# A nanobody against a PilZ domain-containing protein

A tryptophan lies on one strand of this site, with arginines on the strands and loops around it. The target is a PilZ domain-containing protein from Sphingomonadales, and the binder is a nanobody. All structures and binding effects here are computed, and none has been measured.

Target sequence: MPNSVFANLDHVMRSRDPSVEQRRAKRHLVDLVSHVTARGQTHGVRVINISALGLMCRSDESLLTGERITIWLPVVKDYAAEIRWAENGRVGMEFLTPVSPRLYDAMMALIPPRQTAW

Starting nanobody: QVQLVESGGGLVQAGDSLRLSCAASGRTLSRYDMAWFRQAPGKEREFVAAISLNGGTTYYADSVRGRFTISKDNAKNTVNLRMNSLKSEDTAIYYCAAIPYFPGDVGPDPDDFLYWGQGTQVTVSS

Predicted starting complex, target first:
Amino acid sequence: MPNSVFANLDHVMRSRDPSVEQRRAKRHLVDLVSHVTARGQTHGVRVINISALGLMCRSDESLLTGERITIWLPVVKDYAAEIRWAENGRVGMEFLTPVSPRLYDAMMALIPPRQTAW
Amino acid sequence: QVQLVESGGGLVQAGDSLRLSCAASGRTLSRYDMAWFRQAPGKEREFVAAISLNGGTTYYADSVRGRFTISKDNAKNTVNLRMNSLKSEDTAIYYCAAIPYFPGDVGPDPDDFLYWGQGTQVTVSS
């Protein structure tokens, strides 16, 4: 008996592999003061751009590449992410689970857009 | 960590072609999205083009789409901008910029980019 339901679920789980850097989603420029919890400690960050797959923020604290953390975001609350890079006071992270389109739209309605720079 | 040096600027006539190059040192560009920005006198720095870390996706400002081509040579650690059908409005200092990968398209805001070159002047006379 083919187990197509189980095969489909397995496929969906494998398709969330974070190594697929070709996974690109529309990026939005934002200005959200928030916080990250890493190793039981919480510190402030400023989110400067975001997509359904991850975000970039400014941070004064050192975060380590590969470190799993939570970041607070409207609607989804403490959301799990993995640090992809941290350089020159900026940090890029990828969400462990992409934010669904419906939740992303709801979240973006509450996140301040970035004012025109300059 | 990453040093970027642009070259290839100069004075050309409208309708001419020109090729800018951005050489990187310190780190390989295979882990960076790359972009070109430009700034004309009295204007804000504006996005021109961007290319993903693996070279598979390119982005262009509407003002240059169809005329400019961005490319990336990770083996030579360079990013290039071929500029065809140049117009006087393309006159500007052109800057190369880099940002480490994250899972989103490359955006037009210069504040997102970590590393910048010194710029190269392109002047297009009529």

Numbering runs sequentially along each chain, not by an antibody scheme. The starting design binds mainly through CDR3 in the model, reaching from the target's Trp85 to its Arg24–Arg27 loop. Each mutant is made from the running best and compared with it. Changed residues are always the binder's, and the partners they touch are the target's.

## Around the target's Trp85

What do Y32N and P100R do, given that Tyr32 in CDR1 hydrogen-bonds to Glu87 and Pro100 in CDR3 rests on Trp85?

Result: The pair is predicted to weaken binding greatly. No reliable pose emerges, so the new contacts are unknown. Arginine may be unwelcome at this arginine-rich site, but either change could be responsible.

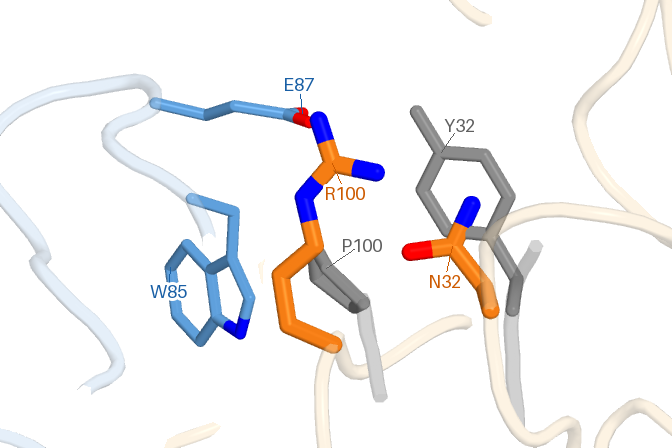
P100R and Y32N are overlaid on the earlier pose near Trp85 and Glu87, with old side chains gray, new ones orange and target residues blue. Only one of the repeated predictions is pictured each time, with dashes for its possible hydrogen bonds; the discussion ignores those that don't recur across predictions.

In CDR3, Tyr101 lies against Arg24 and makes a backbone hydrogen bond to Trp85, while Phe113 makes one to Arg90. What follows from Y101W and F113Y?

Result: Computed binding goes up, and this mutant becomes the running best. The pose shifts, and Trp101 keeps the backbone bond while settling against Arg84, Met93 and Glu94. Tyr113 only grazes Arg90. The larger indole probably suits this patch of long side chains, though the two changes are not separated.

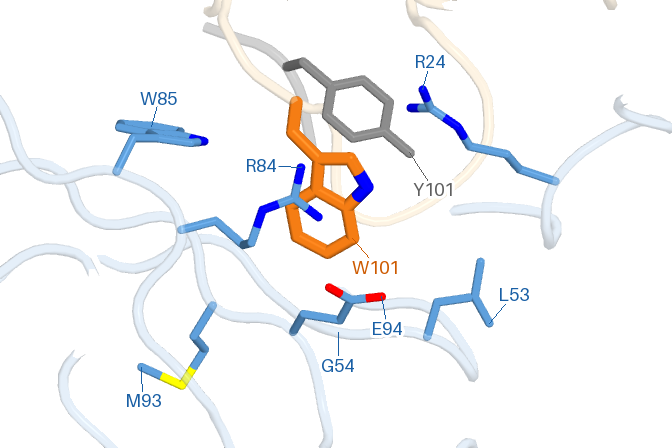
Y101W is shown with the target's Arg24, Arg84, Trp85, Met93 and Glu94.

## The CDR3 loop, from Arg27 to Arg90

Asp105 hydrogen-bonds to Ala25 and Arg27, and Asp112 forms salt bridges with Arg27 and Arg90. How do D105W and D112N fare?

Result: Predicted affinity is much lower. Both new residues make only glancing contact, the pose moves, and the binder's Trp101 loses much of its hold. Removing two negative charges beside arginines is a likely cost.

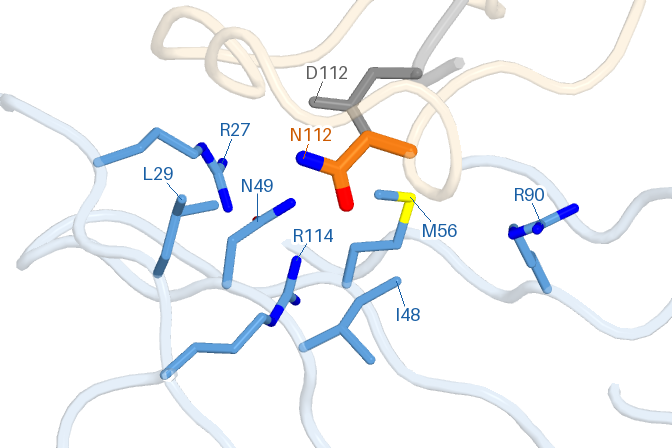
D112N is shown near the target's Arg27, Asn49, Arg90 and Arg114.

What about I99V, which trims one carbon from a CDR3 residue touching Trp85?

Result: The change is predicted to be beneficial and is carried forward. Val99 still touches Trp85. Elsewhere, the binder's Asp109 gains contact with Leu29, and its Asp112 gains hydrogen bonds to Asn49 and Arg90. The smaller side chain may let the loop seat better.

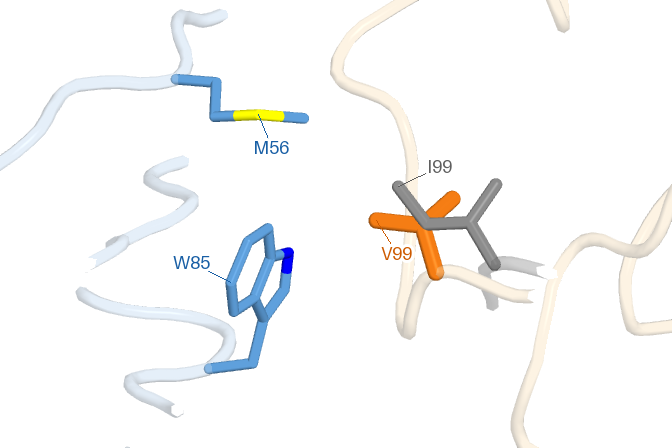
I99V is shown beside the target's Met56 and Trp85.

Phe102 leans on Arg27 and Met56, and Asp111 has a backbone hydrogen bond to Arg90. What happens with F102Q and D111E?

Result: Together they are computed to be unfavorable. Gln102 hydrogen-bonds to Arg27 and still touches Met56, while Glu111 adds salt bridges to Arg58 and Arg114. However, the binder's Asp112 loses its bond to Arg90 and its Leu114 leaves Trp85. A polar side chain may be a poor substitute for the phenyl ring.

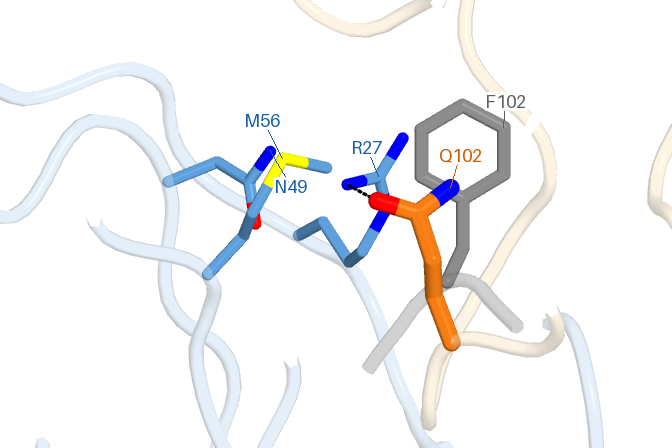
F102Q is shown with the target's Arg27, Asn49 and Met56.

How do W101T and D112Q compare with the running best? Trp101 covers Arg84, Trp85, Met93 and Glu94, while Asp112 pairs with Arg27 and Arg114 and hydrogen-bonds to Asn49 and Arg90.

Result: Computed binding goes down sharply. In an altered pose, Thr101 scarcely reaches Trp85, and Gln112 merely rests on Met56. Losing the broad ring and losing the charge could each contribute.

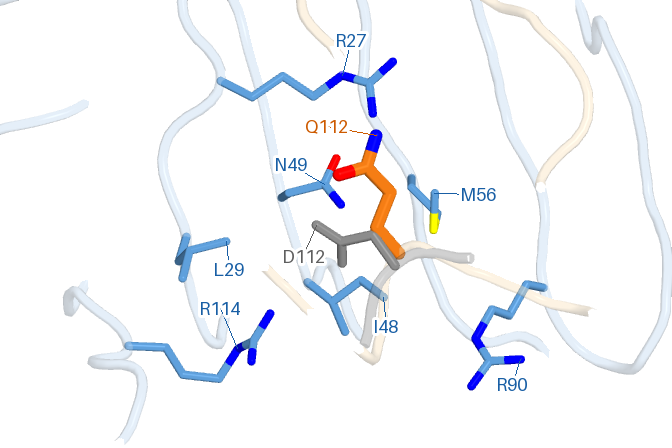
D112Q is shown among the target's Arg27, Asn49, Met56, Arg90 and Arg114.

Gly56 in CDR2 just brushes Glu21, and Phe102 contacts Arg27 and Met56. What comes of G56L with F102R?

Result: This mutant is predicted to be strongly deleterious. The pose shifts, Leu56 finds no lasting partner, and Arg102 hardly meets Arg27. Repulsion between those arginines is plausible, although the lost glycine may also matter.

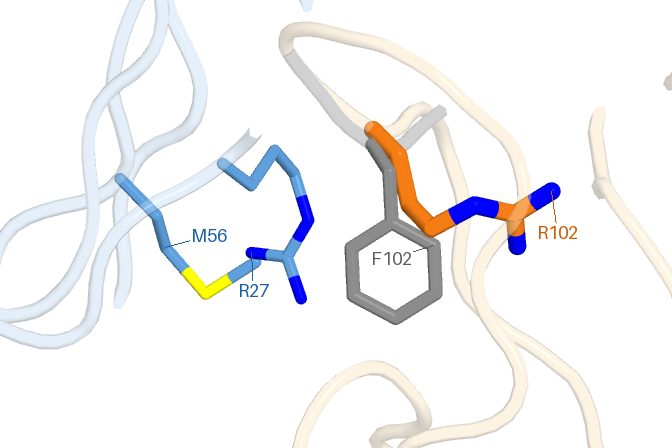
F102R is shown next to the target's Arg27 and Met56.

Suppose the changes are F102L, at that same contact with Arg27 and Met56, and D111E, at the backbone bond to Arg90?

Result: Predicted affinity is higher, and both changes are kept. Leu102 lies against Arg27. Glu111 retains the backbone bond, touches Ile48 and reaches Arg58 and Arg114 with salt bridges. The earlier glutamine mutant also carries D111E, so leucine outperforms glutamine at 102, perhaps because a nonpolar side chain suits the hydrocarbon stem of Arg27.

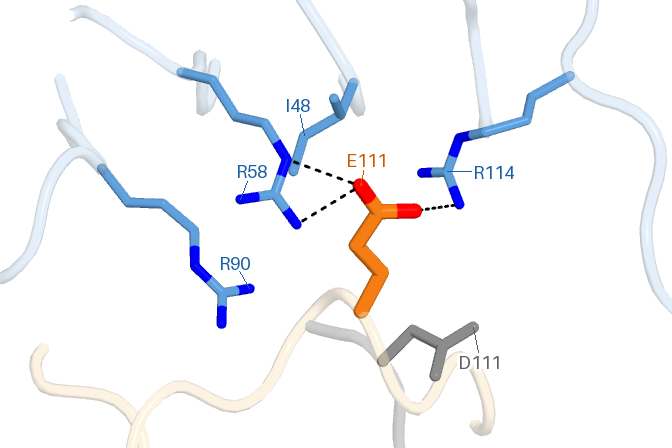
D111E is shown with the target's Ile48, Arg58, Arg90 and Arg114.

## Across the CDR loops

What is the effect of V99I, P108Y, D109E and Y115E? Val99 touches Trp85, Pro108 touches Trp118, Asp109 contacts Leu29 and pairs with Arg114, and Tyr115 hydrogen-bonds to Glu87.

Result: The set is predicted to weaken binding markedly. Ile99 touches Met56 and Trp85, but Tyr108 has no stable contact, Glu109 lacks the salt bridge, and Glu115 sits near the like-charged Glu87. The pose moves and the binder's Trp101 loses packing. Repulsion is one plausible cause among several.

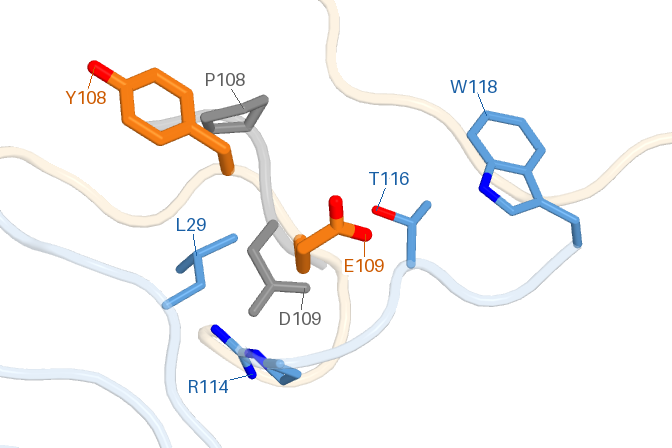
D109E and P108Y are shown near the target's Leu29, Arg114, Thr116 and Trp118.

What does G56S do alone, at the CDR2 glycine that skims Glu21?

Result: It is computed to be unfavorable, so glycine stays. Ser56 makes no consistent contact, and the contacts do not explain the decline. Glycine may allow a backbone shape that serine and leucine resist.

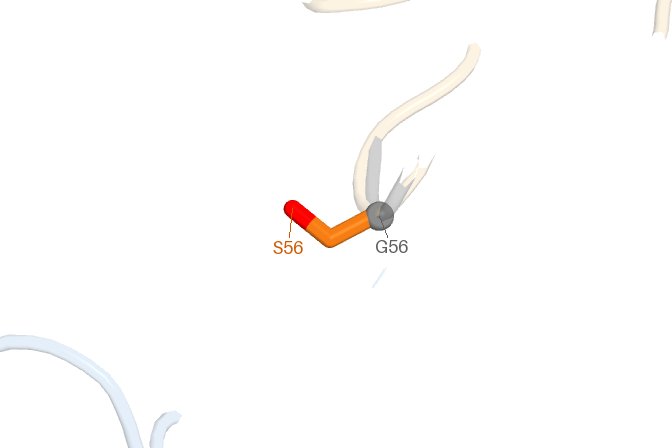
G56S is shown with the old binder overlaid on the new pose and no target residue near enough to draw.

Pro100 rests on Trp85, Gly107 grazes Arg27, Asp112 bonds to Arg27 and Asn49, and Tyr113 has a backbone bond to Arg90. How does a mutant with P100N, G107N, D112S and Y113I behave?

Result: Its predicted affinity is far lower. Asn100 adds a hydrogen bond to Glu87, Asn107 makes only slight contacts, and Ile113 keeps the backbone bond. Ser112 trades its polar partners for Met56, and the binder's Val99 and Trp101 slip off Trp85 as the pose changes. Losing the salt bridge or the proline's rigidity may contribute.

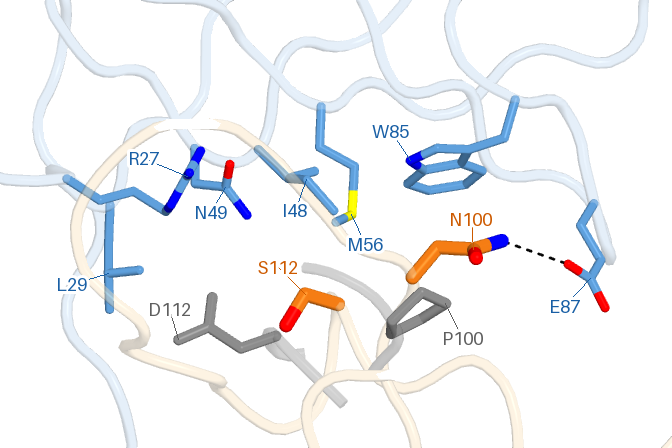
D112S and P100N are shown with the target's Arg27, Asn49, Met56, Trp85 and Glu87.

What about D105T and Y115I, where Asp105 pairs with Arg24 and hydrogen-bonds to Ala25 and Arg27, and Tyr115 hydrogen-bonds to Glu87?

Result: Computed binding goes down steeply. Thr105 keeps only the main-chain bond to Ala25, and Ile115 has no hydroxyl to offer Glu87. The pose shifts and the binder's Trp101 again loses packing, suggesting that these polar contacts help position the loop.

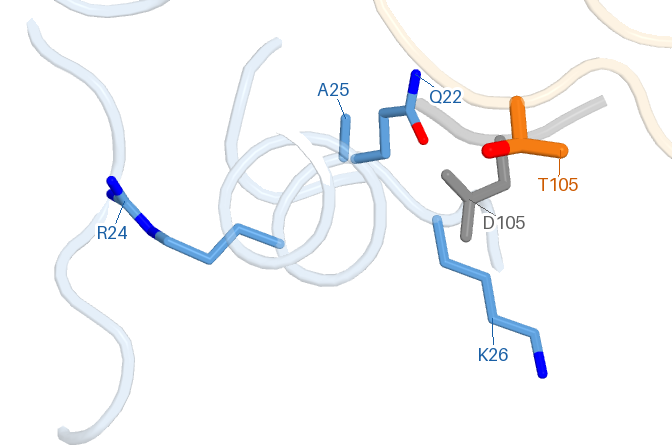
D105T is shown beside the target's Gln22, Arg24, Ala25 and Lys26.

The binder's Leu29 in CDR1 has no regular partner, and Val106 in CDR3 lightly touches Arg27. What do L29I and V106L bring?

Result: They are predicted to be roughly neutral and are not adopted here. Ile29 also lacks a partner, while Leu106 reaches Arg24. The binder's Asp33 gains a salt bridge to Arg24 and its Pro103 packs more widely, but its Asp105 loses a bond to Ala25. These effects may offset one another.

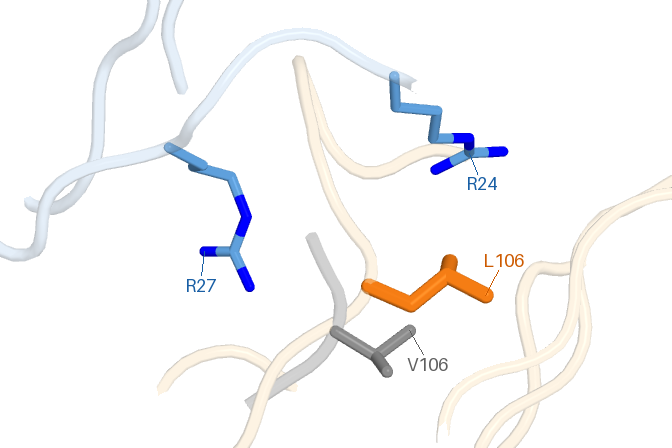
V106L is shown with the target's Arg24 and Arg27.

What does W101P do to a position now touching Arg23, Arg84, Trp85, Met93 and Glu94?

Result: This single change is predicted to be highly deleterious. Pro101 retains the backbone bond to Trp85 but none of the packing. The pose shifts, and the binder's Pro103 leaves Arg27, Gly54 and Leu55. The indole's broad surface appears to be an anchor, though proline may also distort the loop.

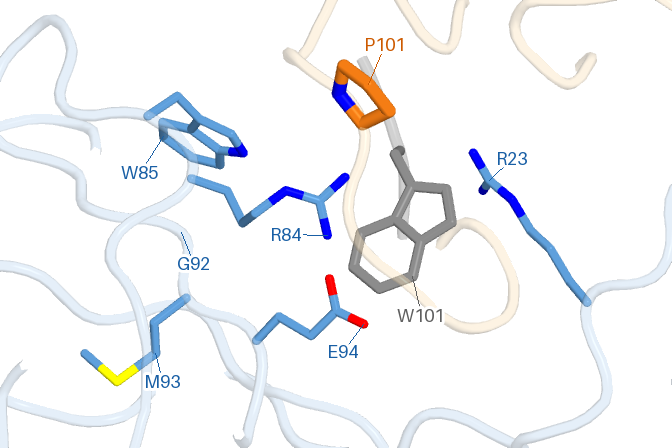
W101P is shown with the target's Arg23, Arg84, Trp85, Met93 and Glu94.

How do N54S, P100L, D109E and D112E fare? Asn54 in CDR2 brushes Pro18, Val20 and Glu21, Pro100 touches Trp85, Asp109 pairs with Arg114, and Asp112 bonds to Arg27 and Asn49.

Result: The combination is computed to be very unfavorable. Ser54 has no steady partner, Leu100 contacts Trp85 and Glu87, and Glu112 preserves both bonds. Glu109 loses its salt bridge, and the binder's Glu111 loses the one to Arg58. Side-chain length may matter as well as charge, but no change is isolated.

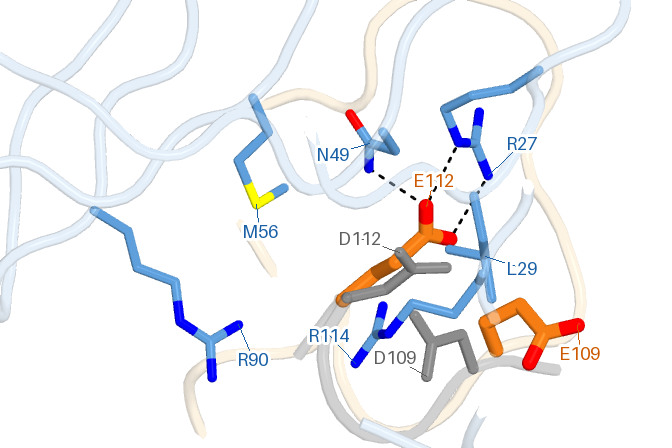
D112E and D109E are shown among the target's Arg27, Leu29, Asn49 and Arg114.

What if L29I and V106L come with Y32F and P108G? The binder's Leu29 and Tyr32 have no steady partners, Val106 grazes Arg27, and Pro108 rests on Trp118.

Result: These changes are predicted to strengthen binding, and all are kept. Ile29 and Phe32 make no lasting contact, while Leu106 skims Arg24 and Arg27, and Gly108 skims Arg27 and Leu29. Since L29I with V106L is about neutral, the gain presumably involves Y32F, P108G or both. The contacts do not explain it, as the shifts elsewhere match those of the neutral mutant.

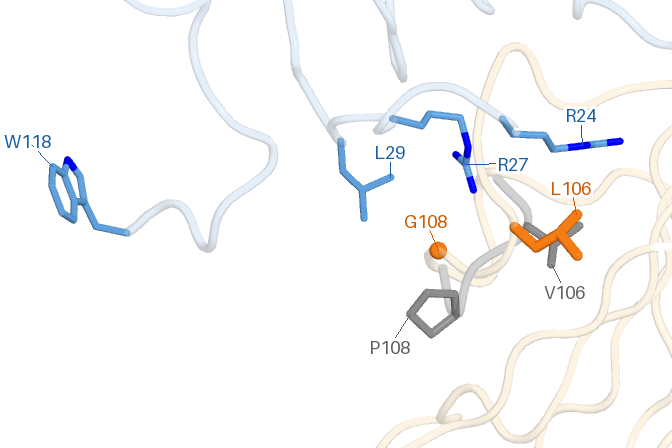
V106L and P108G are shown near the target's Arg24, Arg27, Leu29 and Trp118.

## The whole interface

The best design overall carries L29I, Y32F, I99V, Y101W, F102L, V106L, P108G, D111E and F113Y. Its predicted affinity is far higher than that of the start, and its interface is modelled with confidence.

Final nanobody: QVQLVESGGGLVQAGDSLRLSCAASGRTISRFDMAWFRQAPGKEREFVAAISLNGGTTYYADSVRGRFTISKDNAKNTVNLRMNSLKSEDTAIYYCAAVPWLPGDLGGDPEDYLYWGQGTQVTVSS

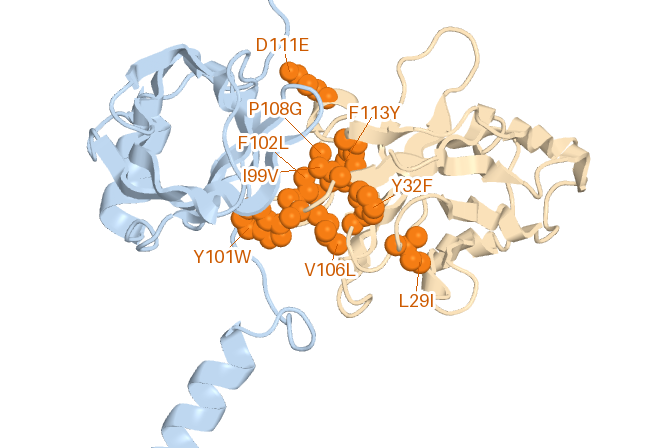
The final complex shows the target in pale blue, the binder in pale orange and the side chains that differ from the start as orange spheres.

The predictions favor a nonpolar CDR3 core. The binder's Trp101 spreads over the target's Arg84, Trp85, Met93 and Glu94, with compact Val99 and Pro100 against Trp85. Its Leu102 meets Arg27, Pro103 fits against Asn49, Gly54, Leu55 and Met56, and Leu114 covers Trp85, Glu87 and Arg90.

Around that core, they favor acidic binder residues: Asp105 along the target's Ala25–Arg27 stretch, Asp109 at Arg114, Glu111 at Arg58 and Arg114, and Asp112 at Arg27 and Arg114. The target's Glu87 takes a hydrogen bond from the binder's Tyr115.

They disfavor a small residue at binder position 101, glutamine or arginine at 102, and replacing Gly56. Mutants that alter Pro100, Asp105, Asp109, Asp112 or Tyr115 are also all predicted to bind much more weakly, although each carries other changes that may share the blame.